# Nanobody substitutions at an acidic site on a GNAT family N-acetyltransferase

A helical glutamate, lying close to an arginine on an otherwise largely acidic surface, marked the site on this bacterial GNAT family N-acetyltransferase. All structures and outcomes here were computed rather than measured, and real binding may differ.

Target sequence: MSIRPARDGEAGFLSDLALRSKAHWGYDAEFLAACREELSLSGPELAGRRTAVAERDGRIVGFTTLEGEPPQGVLGMMFVDPDAIGQGVGRLLFTHVVETARALGFTRFTIDADPNAEPFYEAMGGVPAGRVPSGSIPGRTLTRYLRTIPE

Starting nanobody, numbered sequentially along its chain: QVQLVESGGGLVQAGGSLKVSCAASGREFSRFFMAWFRQAPGKEREFVSGIGRRGITYYADSVKGRFTISRDNTKNTVSLQMDSLKPEDTAVYYCAAFWGSSNNVALLSLYSYWGQGTQVTVSS

Backbone model:
Amino acid sequence: MSIRPARDGEAGFLSDLALRSKAHWGYDAEFLAACREELSLSGPELAGRRTAVAERDGRIVGFTTLEGEPPQGVLGMMFVDPDAIGQGVGRLLFTHVVETARALGFTRFTIDADPNAEPFYEAMGGVPAGRVPSGSIPGRTLTRYLRTIPE
Amino acid sequence: QVQLVESGGGLVQAGGSLKVSCAASGREFSRFFMAWFRQAPGKEREFVSGIGRRGITYYADSVKGRFTISRDNTKNTVSLQMDSLKPEDTAVYYCAAFWGSSNNVALLSLYSYWGQGTQVTVSS
């Protein structure tokens, strides 16, 4: 399994993967419709958000973003194909974000975590740093995690 | 690939109003998160207001109720209507943008694209 930059033509596929991954956690159609615009990606956007994909046997099984400029960034998206959950894809992608952040001179990044992903981000060394409003769902809040990048 | 140019700054009396605008060049303006920051002499650049691609607006506490942000995706512009201006609002106002949907919109380092700024001066 390997990590590579997303290709310009993959935005539609990655948008669908994000929606399928979100749907896996039991969110209903109304909730998913409210998130659809937030989860959609365009080709030019992929490079601007430093989008990386995880591949296994020529198949994309997950992706993530690292957004912003040093010294502080944002892990904006992390999604794993439902068919690949529990196979270490998320850990591989997160490790890639940390290594990319270090190489680019980031000292930290934040994650505004879906409740279902809180145990994962805590296991990956994220520390709770408050609650923030959801960008897509009125009245919903998310836990913000902070991940520091040691030199 | 993206250039941002502010306009509409000037001198205004306390209690007055002013509108600043930002013209964006480049493709897919409608997919940016757009924001205004400001910087007074001797101070750090601070978040003022932002507007996402779905039109959801954000305001710093110090400007809530006085400032209104809007965007026009057909003209590729974002505007800030500033009412009830105070001398403390005196600053260079910067237009900024990033790709994405983060709610950490006050984080300066999130923004990859910046304008050169426009001066707003509020006399007492």

That glutamate was Glu45. In the starting model, binder Arg31 in CDR1 and Arg53 in CDR2 formed salt bridges with it and with target Glu37. Binder Trp99 rested against target Glu45, Gly48 and Arg49, while the rest of CDR3 reached the target's Glu69 loop and the strands bearing Thr110 and Arg144.

## 1. Positions 56 and 110

Changing isoleucine 56 to glutamine in CDR2 and leucine 110 to phenylalanine in CDR3 gave a much poorer predicted binder. Binder Ile56 had grazed target Gly135, and Leu110 had rested against target Glu67 and Val74. The variant could not be placed reliably. The larger ring may have been crowded, but its effect could not be separated from that of the polar glutamine.

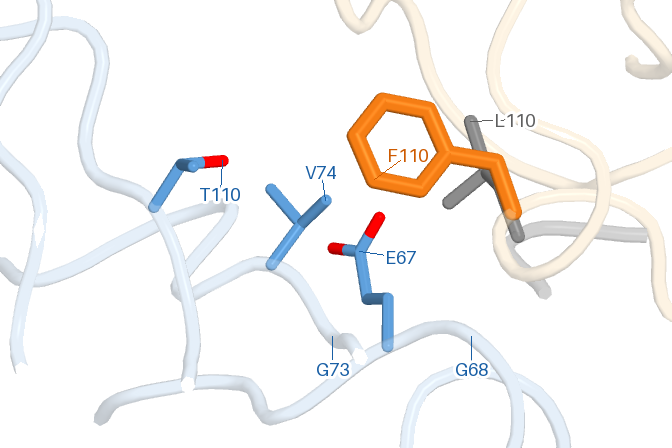
Leucine 110 to phenylalanine near target Glu67 and Val74, with the old side chain gray, the new one orange and target residues blue. In every panel, a dashed line is a polar contact in that particular model; the text counts only contacts that most of the models share.

## 2. Positions 31 and 107

The modelled interface deteriorated with arginine 31 to serine and leucine 107 to asparagine. Binder Ser31 gave up the salt bridges to target Glu37 and Glu45 and the hydrogen bonds to Ser42 and the Ser40 backbone. In CDR3, Leu107 had lain against target Gln72, whereas Asn107 hydrogen-bonded to target Thr110 and leaned on Arg144. The pose shifted, and binder Asn103 left the backbone of target Pro133 for Leu142. Either substitution could have driven that move.

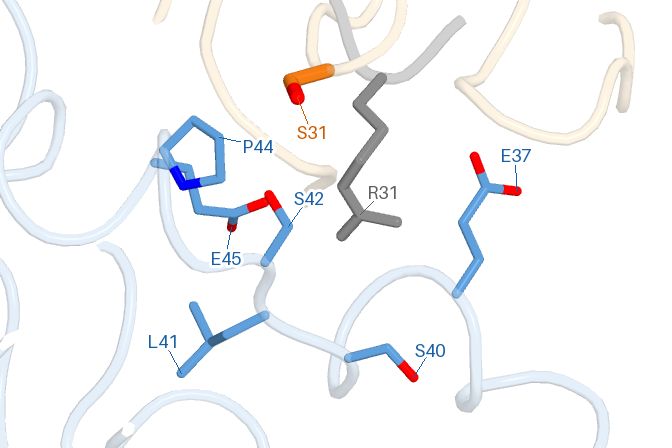
Arginine 31 to serine, with target Glu37, Ser40, Ser42 and Glu45.

## 3. Position 109

Serine 109 to aspartate in CDR3 was computed to be strongly unfavorable. The serine had held the target loop through hydrogen bonds to the backbone of Glu69 and Gln72, and no dependable pose emerged for the variant. Aspartate cannot donate a side-chain hydrogen bond as serine does, and its charge was probably unwelcome beside target Glu69.

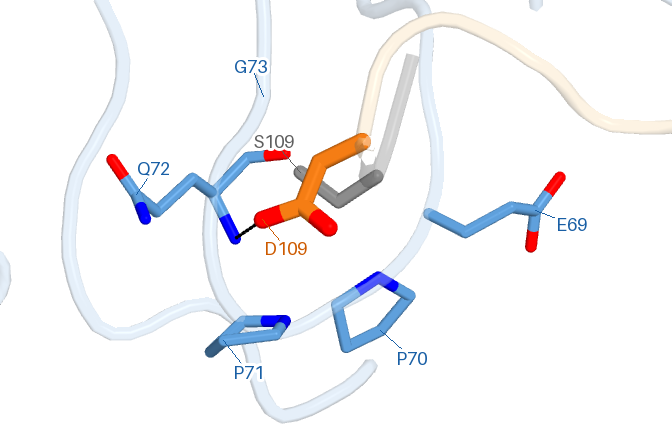
Serine 109 to aspartate, beside the target segment from Glu69 to Gly73.

## 4. Positions 54 and 104

Arginine 54 to isoleucine in CDR2, with asparagine 104 to leucine in CDR3, left predicted binding about the same. Binder Ile54 lay against target Glu37, as the arginine had. Leu104 replaced the asparagine's hydrogen bonds to target Thr110 and Arg144 with packing, and binder Ser112 lost its hydrogen bond to target Glu69. Nonpolar contact may have compensated for these losses. Neither substitution was kept.

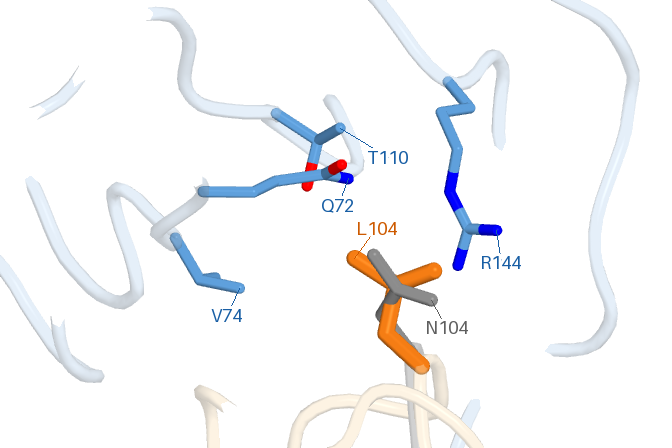
Asparagine 104 to leucine, with target Thr110 and Arg144.

## 5. Position 31

On its own, arginine 31 to serine was computed to be roughly neutral, and the starting design remained the best so far. The salt bridges to target Glu37 and Glu45 again disappeared, leaving only a faint touch on Ser42. Meanwhile, binder Asn103 gained contact with target Ser134 and a hydrogen bond to the Gly135 backbone. Arg31 thus seemed dispensable despite its prominent contacts, which implicated Asn107, alone or in combination, in the decline of variant 2.

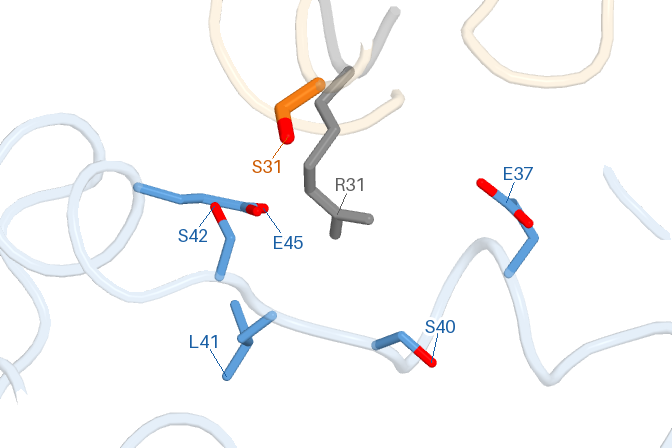
Arginine 31 to serine, near target Glu37, Ser42 and Glu45.

## 6. Positions 54 and 111

A far weaker binder was expected from arginine 54 to glutamate with tyrosine 111 to serine. Binder Arg54 had leaned on target Glu37, and Tyr111 in CDR3 had only brushed target Glu69. The variant had no trustworthy placement. Since isoleucine had been tolerated at position 54, repulsion from Glu37 seemed a likelier cause than loss of the arginine, although removing the tyrosine ring could also have unsettled CDR3.

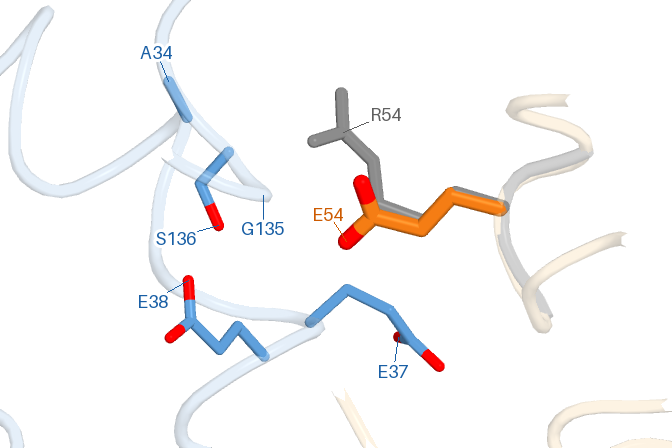
Arginine 54 to glutamate, laid onto the earlier design's pose, with target Ala34, Glu37 and Glu38.

## 7. Positions 54 and 99

The modelled interface held about level with arginine 54 to leucine and tryptophan 99 to tyrosine, and the pair was not carried forward. Binder Leu54 preserved the contact with target Glu37, again suggesting that an aliphatic chain could serve there. Tyr99 covered target Glu45, Gly48 and Arg49, as the tryptophan had, and also reached Pro44. The smaller aromatic ring appeared sufficient for this helical patch.

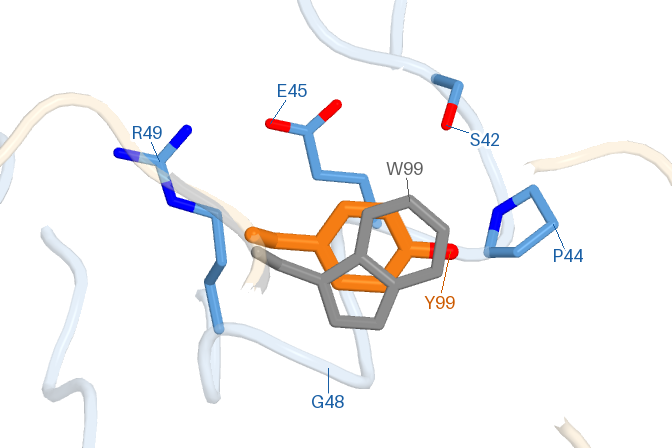
Tryptophan 99 to tyrosine, with target Pro44, Glu45, Gly48 and Arg49.

## 8. Positions 99 and 103

Tryptophan 99 to tyrosine with asparagine 103 to serine, both in CDR3, produced a better predicted binder, which became the best design so far. Binder Tyr99 sat against target Pro44, Glu45 and Arg49. Where Asn103 had hydrogen-bonded to the backbone of target Pro133, Ser103 bonded to target Asp112. Binder Arg53 and Arg54 gained packing against target Glu38 and Ala34, respectively, while binder Ser112 lost its bond to target Glu69.

A short hydroxyl donor suits a carboxylate, and Tyr99 had brought no gain alongside Leu54, so Ser103 was a plausible contributor. Neither substitution was tested alone, however.

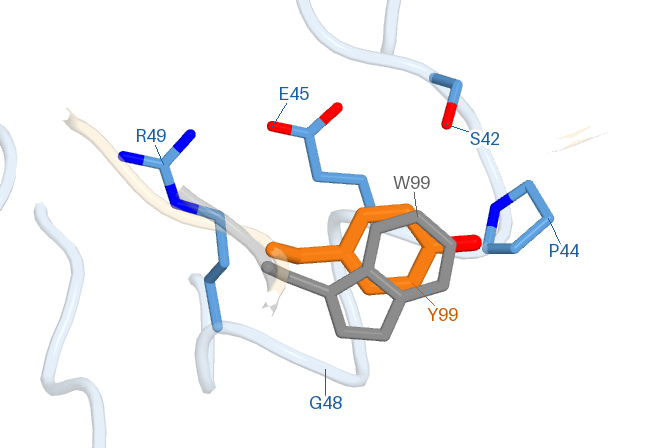
Tryptophan 99 to tyrosine, beside target Pro44, Glu45 and Arg49.

## 9. Positions 99 and 101

Reverting tyrosine 99 to tryptophan while changing serine 101 to phenylalanine was computed to be unfavorable. Binder Trp99 kept the tyrosine's partners and added target Gly48. Phe101 pressed against target Glu38 and Gly135, where the serine had made only glancing contacts. Although binder Ser112 regained target Glu69, binder Arg53 lost its hold on target Glu38, and Arg54 lost a hydrogen bond to the backbone of target Ala34. The added bulk in CDR3 may have eased CDR2 away from that helix.

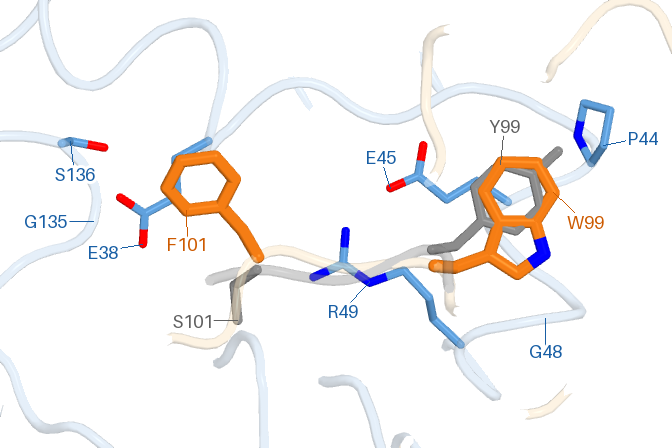
Tyrosine 99 to tryptophan and serine 101 to phenylalanine, with target Glu38, Glu45, Arg49 and Gly135.

## 10. Position 105

Valine 105 to proline made a poorer predicted binder. Neither residue had a persistent contact with the target. Elsewhere in CDR3, Ser103 gained contact with target Val132, and Ser109 lost a hydrogen bond to the backbone of target Glu69. Proline restricts backbone geometry, so it may have acted by reshaping the loop.

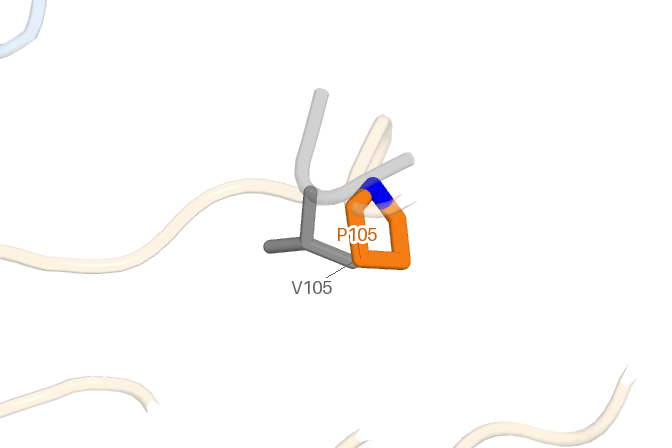
Valine 105 to proline, with no target residue close enough to be drawn.

## 11. Position 53

With arginine 53 to serine, the modelled interface deteriorated sharply. The arginine had hydrogen-bonded to the backbone of target Glu37, Glu38 and Ser40 and formed a salt bridge with Glu45. Without it, the nanobody found no convincing pose. Serine has neither the reach nor the charge to span those groups, so Arg53 appeared to be an anchor despite the nearby positive charge of target Arg49.

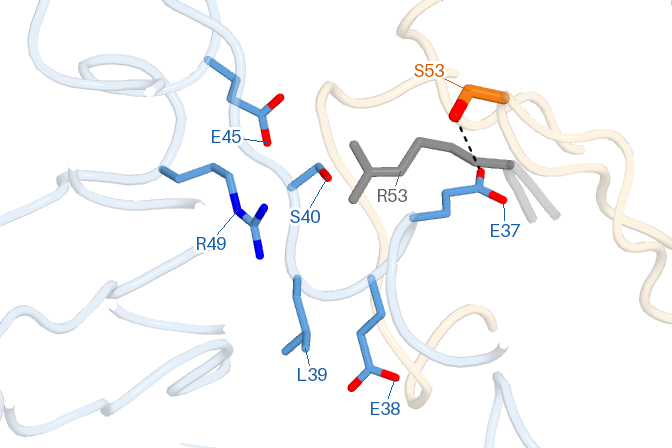
Arginine 53 to serine, with target Glu37, Glu38, Ser40, Glu45 and Arg49.

## 12. Position 103

The variant carrying serine 103 to arginine was expected to be a weaker binder. The hydrogen bond to target Asp112 disappeared, and the arginine lay against target Gly135 without forming a salt bridge. Binder Ser112 recovered its bond to target Glu69, but CDR2 lost packing against target Glu38 and its contacts with Ala34. The long side chain probably fitted poorly here, even with an acidic partner nearby.

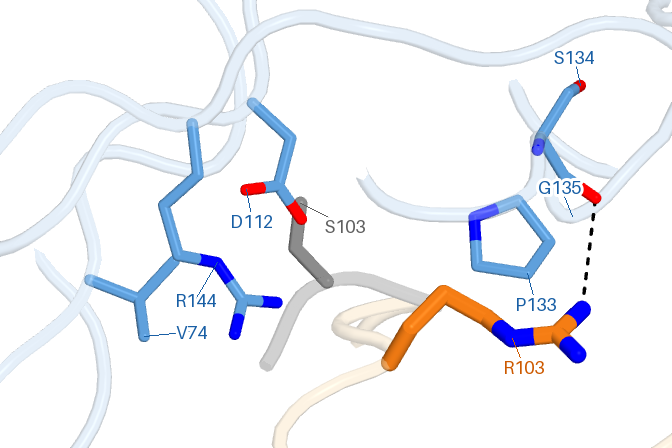
Serine 103 to arginine, near target Asp112, Gly135 and Arg144.

## 13. Position 33

Phenylalanine 33 to glycine in CDR1 improved the modelled interface and joined Tyr99 and Ser103 in the best design so far. Position 33 had no lasting target contact before or after. Binder Ser112 regained its hydrogen bond to target Glu69, while binder Arg31, Arg53 and Arg54 lost packing against target Ser42, Glu38 and Ala34, respectively. These contacts did not explain the gain. Removing the ring may have let the binding loops settle differently.

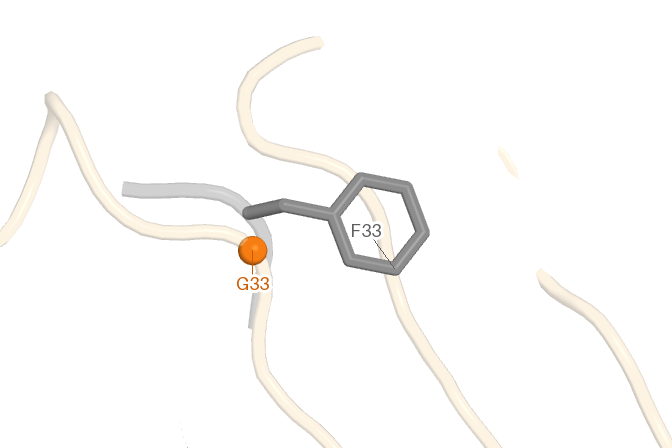
Phenylalanine 33 to glycine, with no target residue near enough to show.

## 14. Positions 101 and 110

Together, serine 101 to arginine and leucine 110 to proline were computed to be highly unfavorable. In the best design so far, binder Ser101 rested against target Glu38, and Leu110 only skimmed target Gly68 and Val74. The variant's placement was too uncertain to assign contacts. Arginine might have been too large, or proline might have distorted the backbone next to binder Ser109.

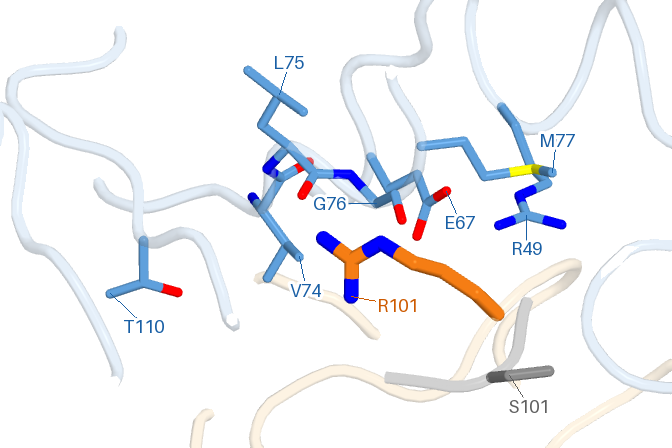
Serine 101 to arginine, laid onto the earlier design's pose, with target Arg49, Glu67 and Val74.

## 15. Position 100

Glycine 100 to glutamate in CDR3 yielded a far poorer predicted binder. The glycine had lightly touched target Glu45 and Arg49, and no reliable complex was obtained after the substitution. Glutamate may have lacked room, been repelled by target Glu45 and Glu67, or prevented a backbone turn that glycine allowed.

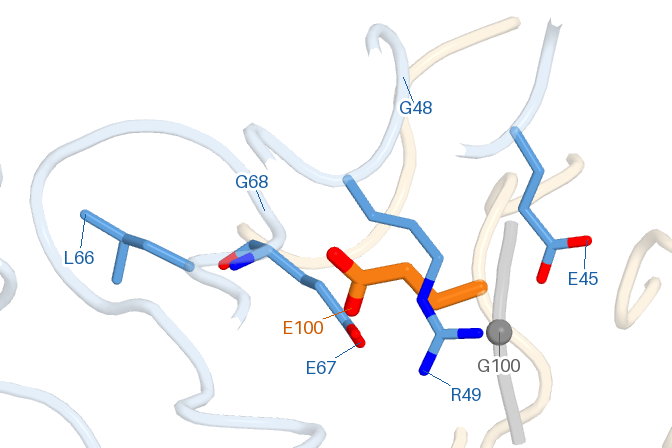
Glycine 100 to glutamate, laid onto the earlier design's pose, with target Glu45, Arg49 and Glu67.

## 16. Positions 53 and 112

Arginine 53 to tyrosine with serine 112 to glycine was expected to give a much weaker binder. Binder Tyr53 lay against target Glu37 and bonded to its backbone, but the bonds to Glu38 and Ser40 and the salt bridge with Glu45 were gone. In CDR3, Gly112 lacked the hydroxyl that had bonded to target Glu69, and binder Arg31 also lost a hydrogen bond to target Ser40. The result fitted an anchoring role for Arg53, though both substitutions may have contributed.

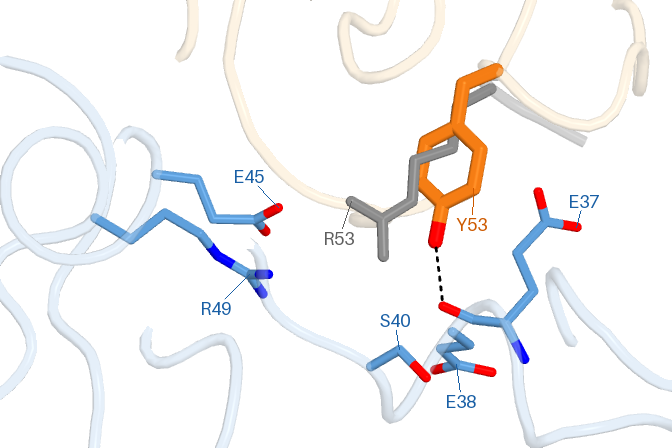
Arginine 53 to tyrosine, with target Glu37, Glu38, Ser40 and Glu45.

## The resulting design and the target's preferences

Variant 13 was the best overall, combining phenylalanine 33 to glycine, tryptophan 99 to tyrosine and asparagine 103 to serine. It was a far better predicted binder than the starting nanobody, with a confidently modelled interface.

Final sequence: QVQLVESGGGLVQAGGSLKVSCAASGREFSRFGMAWFRQAPGKEREFVSGIGRRGITYYADSVKGRFTISRDNTKNTVSLQMDSLKPEDTAVYYCAAFYGSSSNVALLSLYSYWGQGTQVTVSS

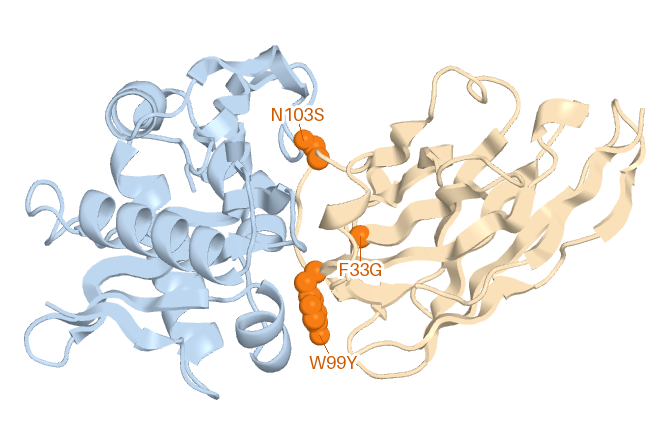
The whole final complex, with the target pale blue, the binder pale orange and side chains that differ from the start as orange spheres.

The predictions most clearly favored arginine at binder position 53, long enough to reach both target Glu45 and the backbone of Glu37, Glu38 and Ser40. In CDR3 they favored an aromatic ring at 99 against the target's Glu45 helix, along with small hydrogen-bonding side chains: Ser103 for target Asp112 and Arg144, and Ser109 for the Glu69 loop. Glycine was preferred at 100 and, without any steady target contact, at 33. Other binder positions seemed more permissive, with serine tolerated at 31 and, in paired substitutions, aliphatic residues at 54 and 104.

The predictions argued against replacing Arg53, adding acidic residues at 100 or 109, or placing arginine at 103 or proline at 105. Glutamate at 54, bulky residues at 101 and the substitutions at 56, 107, 110, 111 and 112 were also suspect, but were tested only in pairs. Overall, this acidic site favored a well-placed arginine supported by small CDR3 side chains that left the loop room to fit.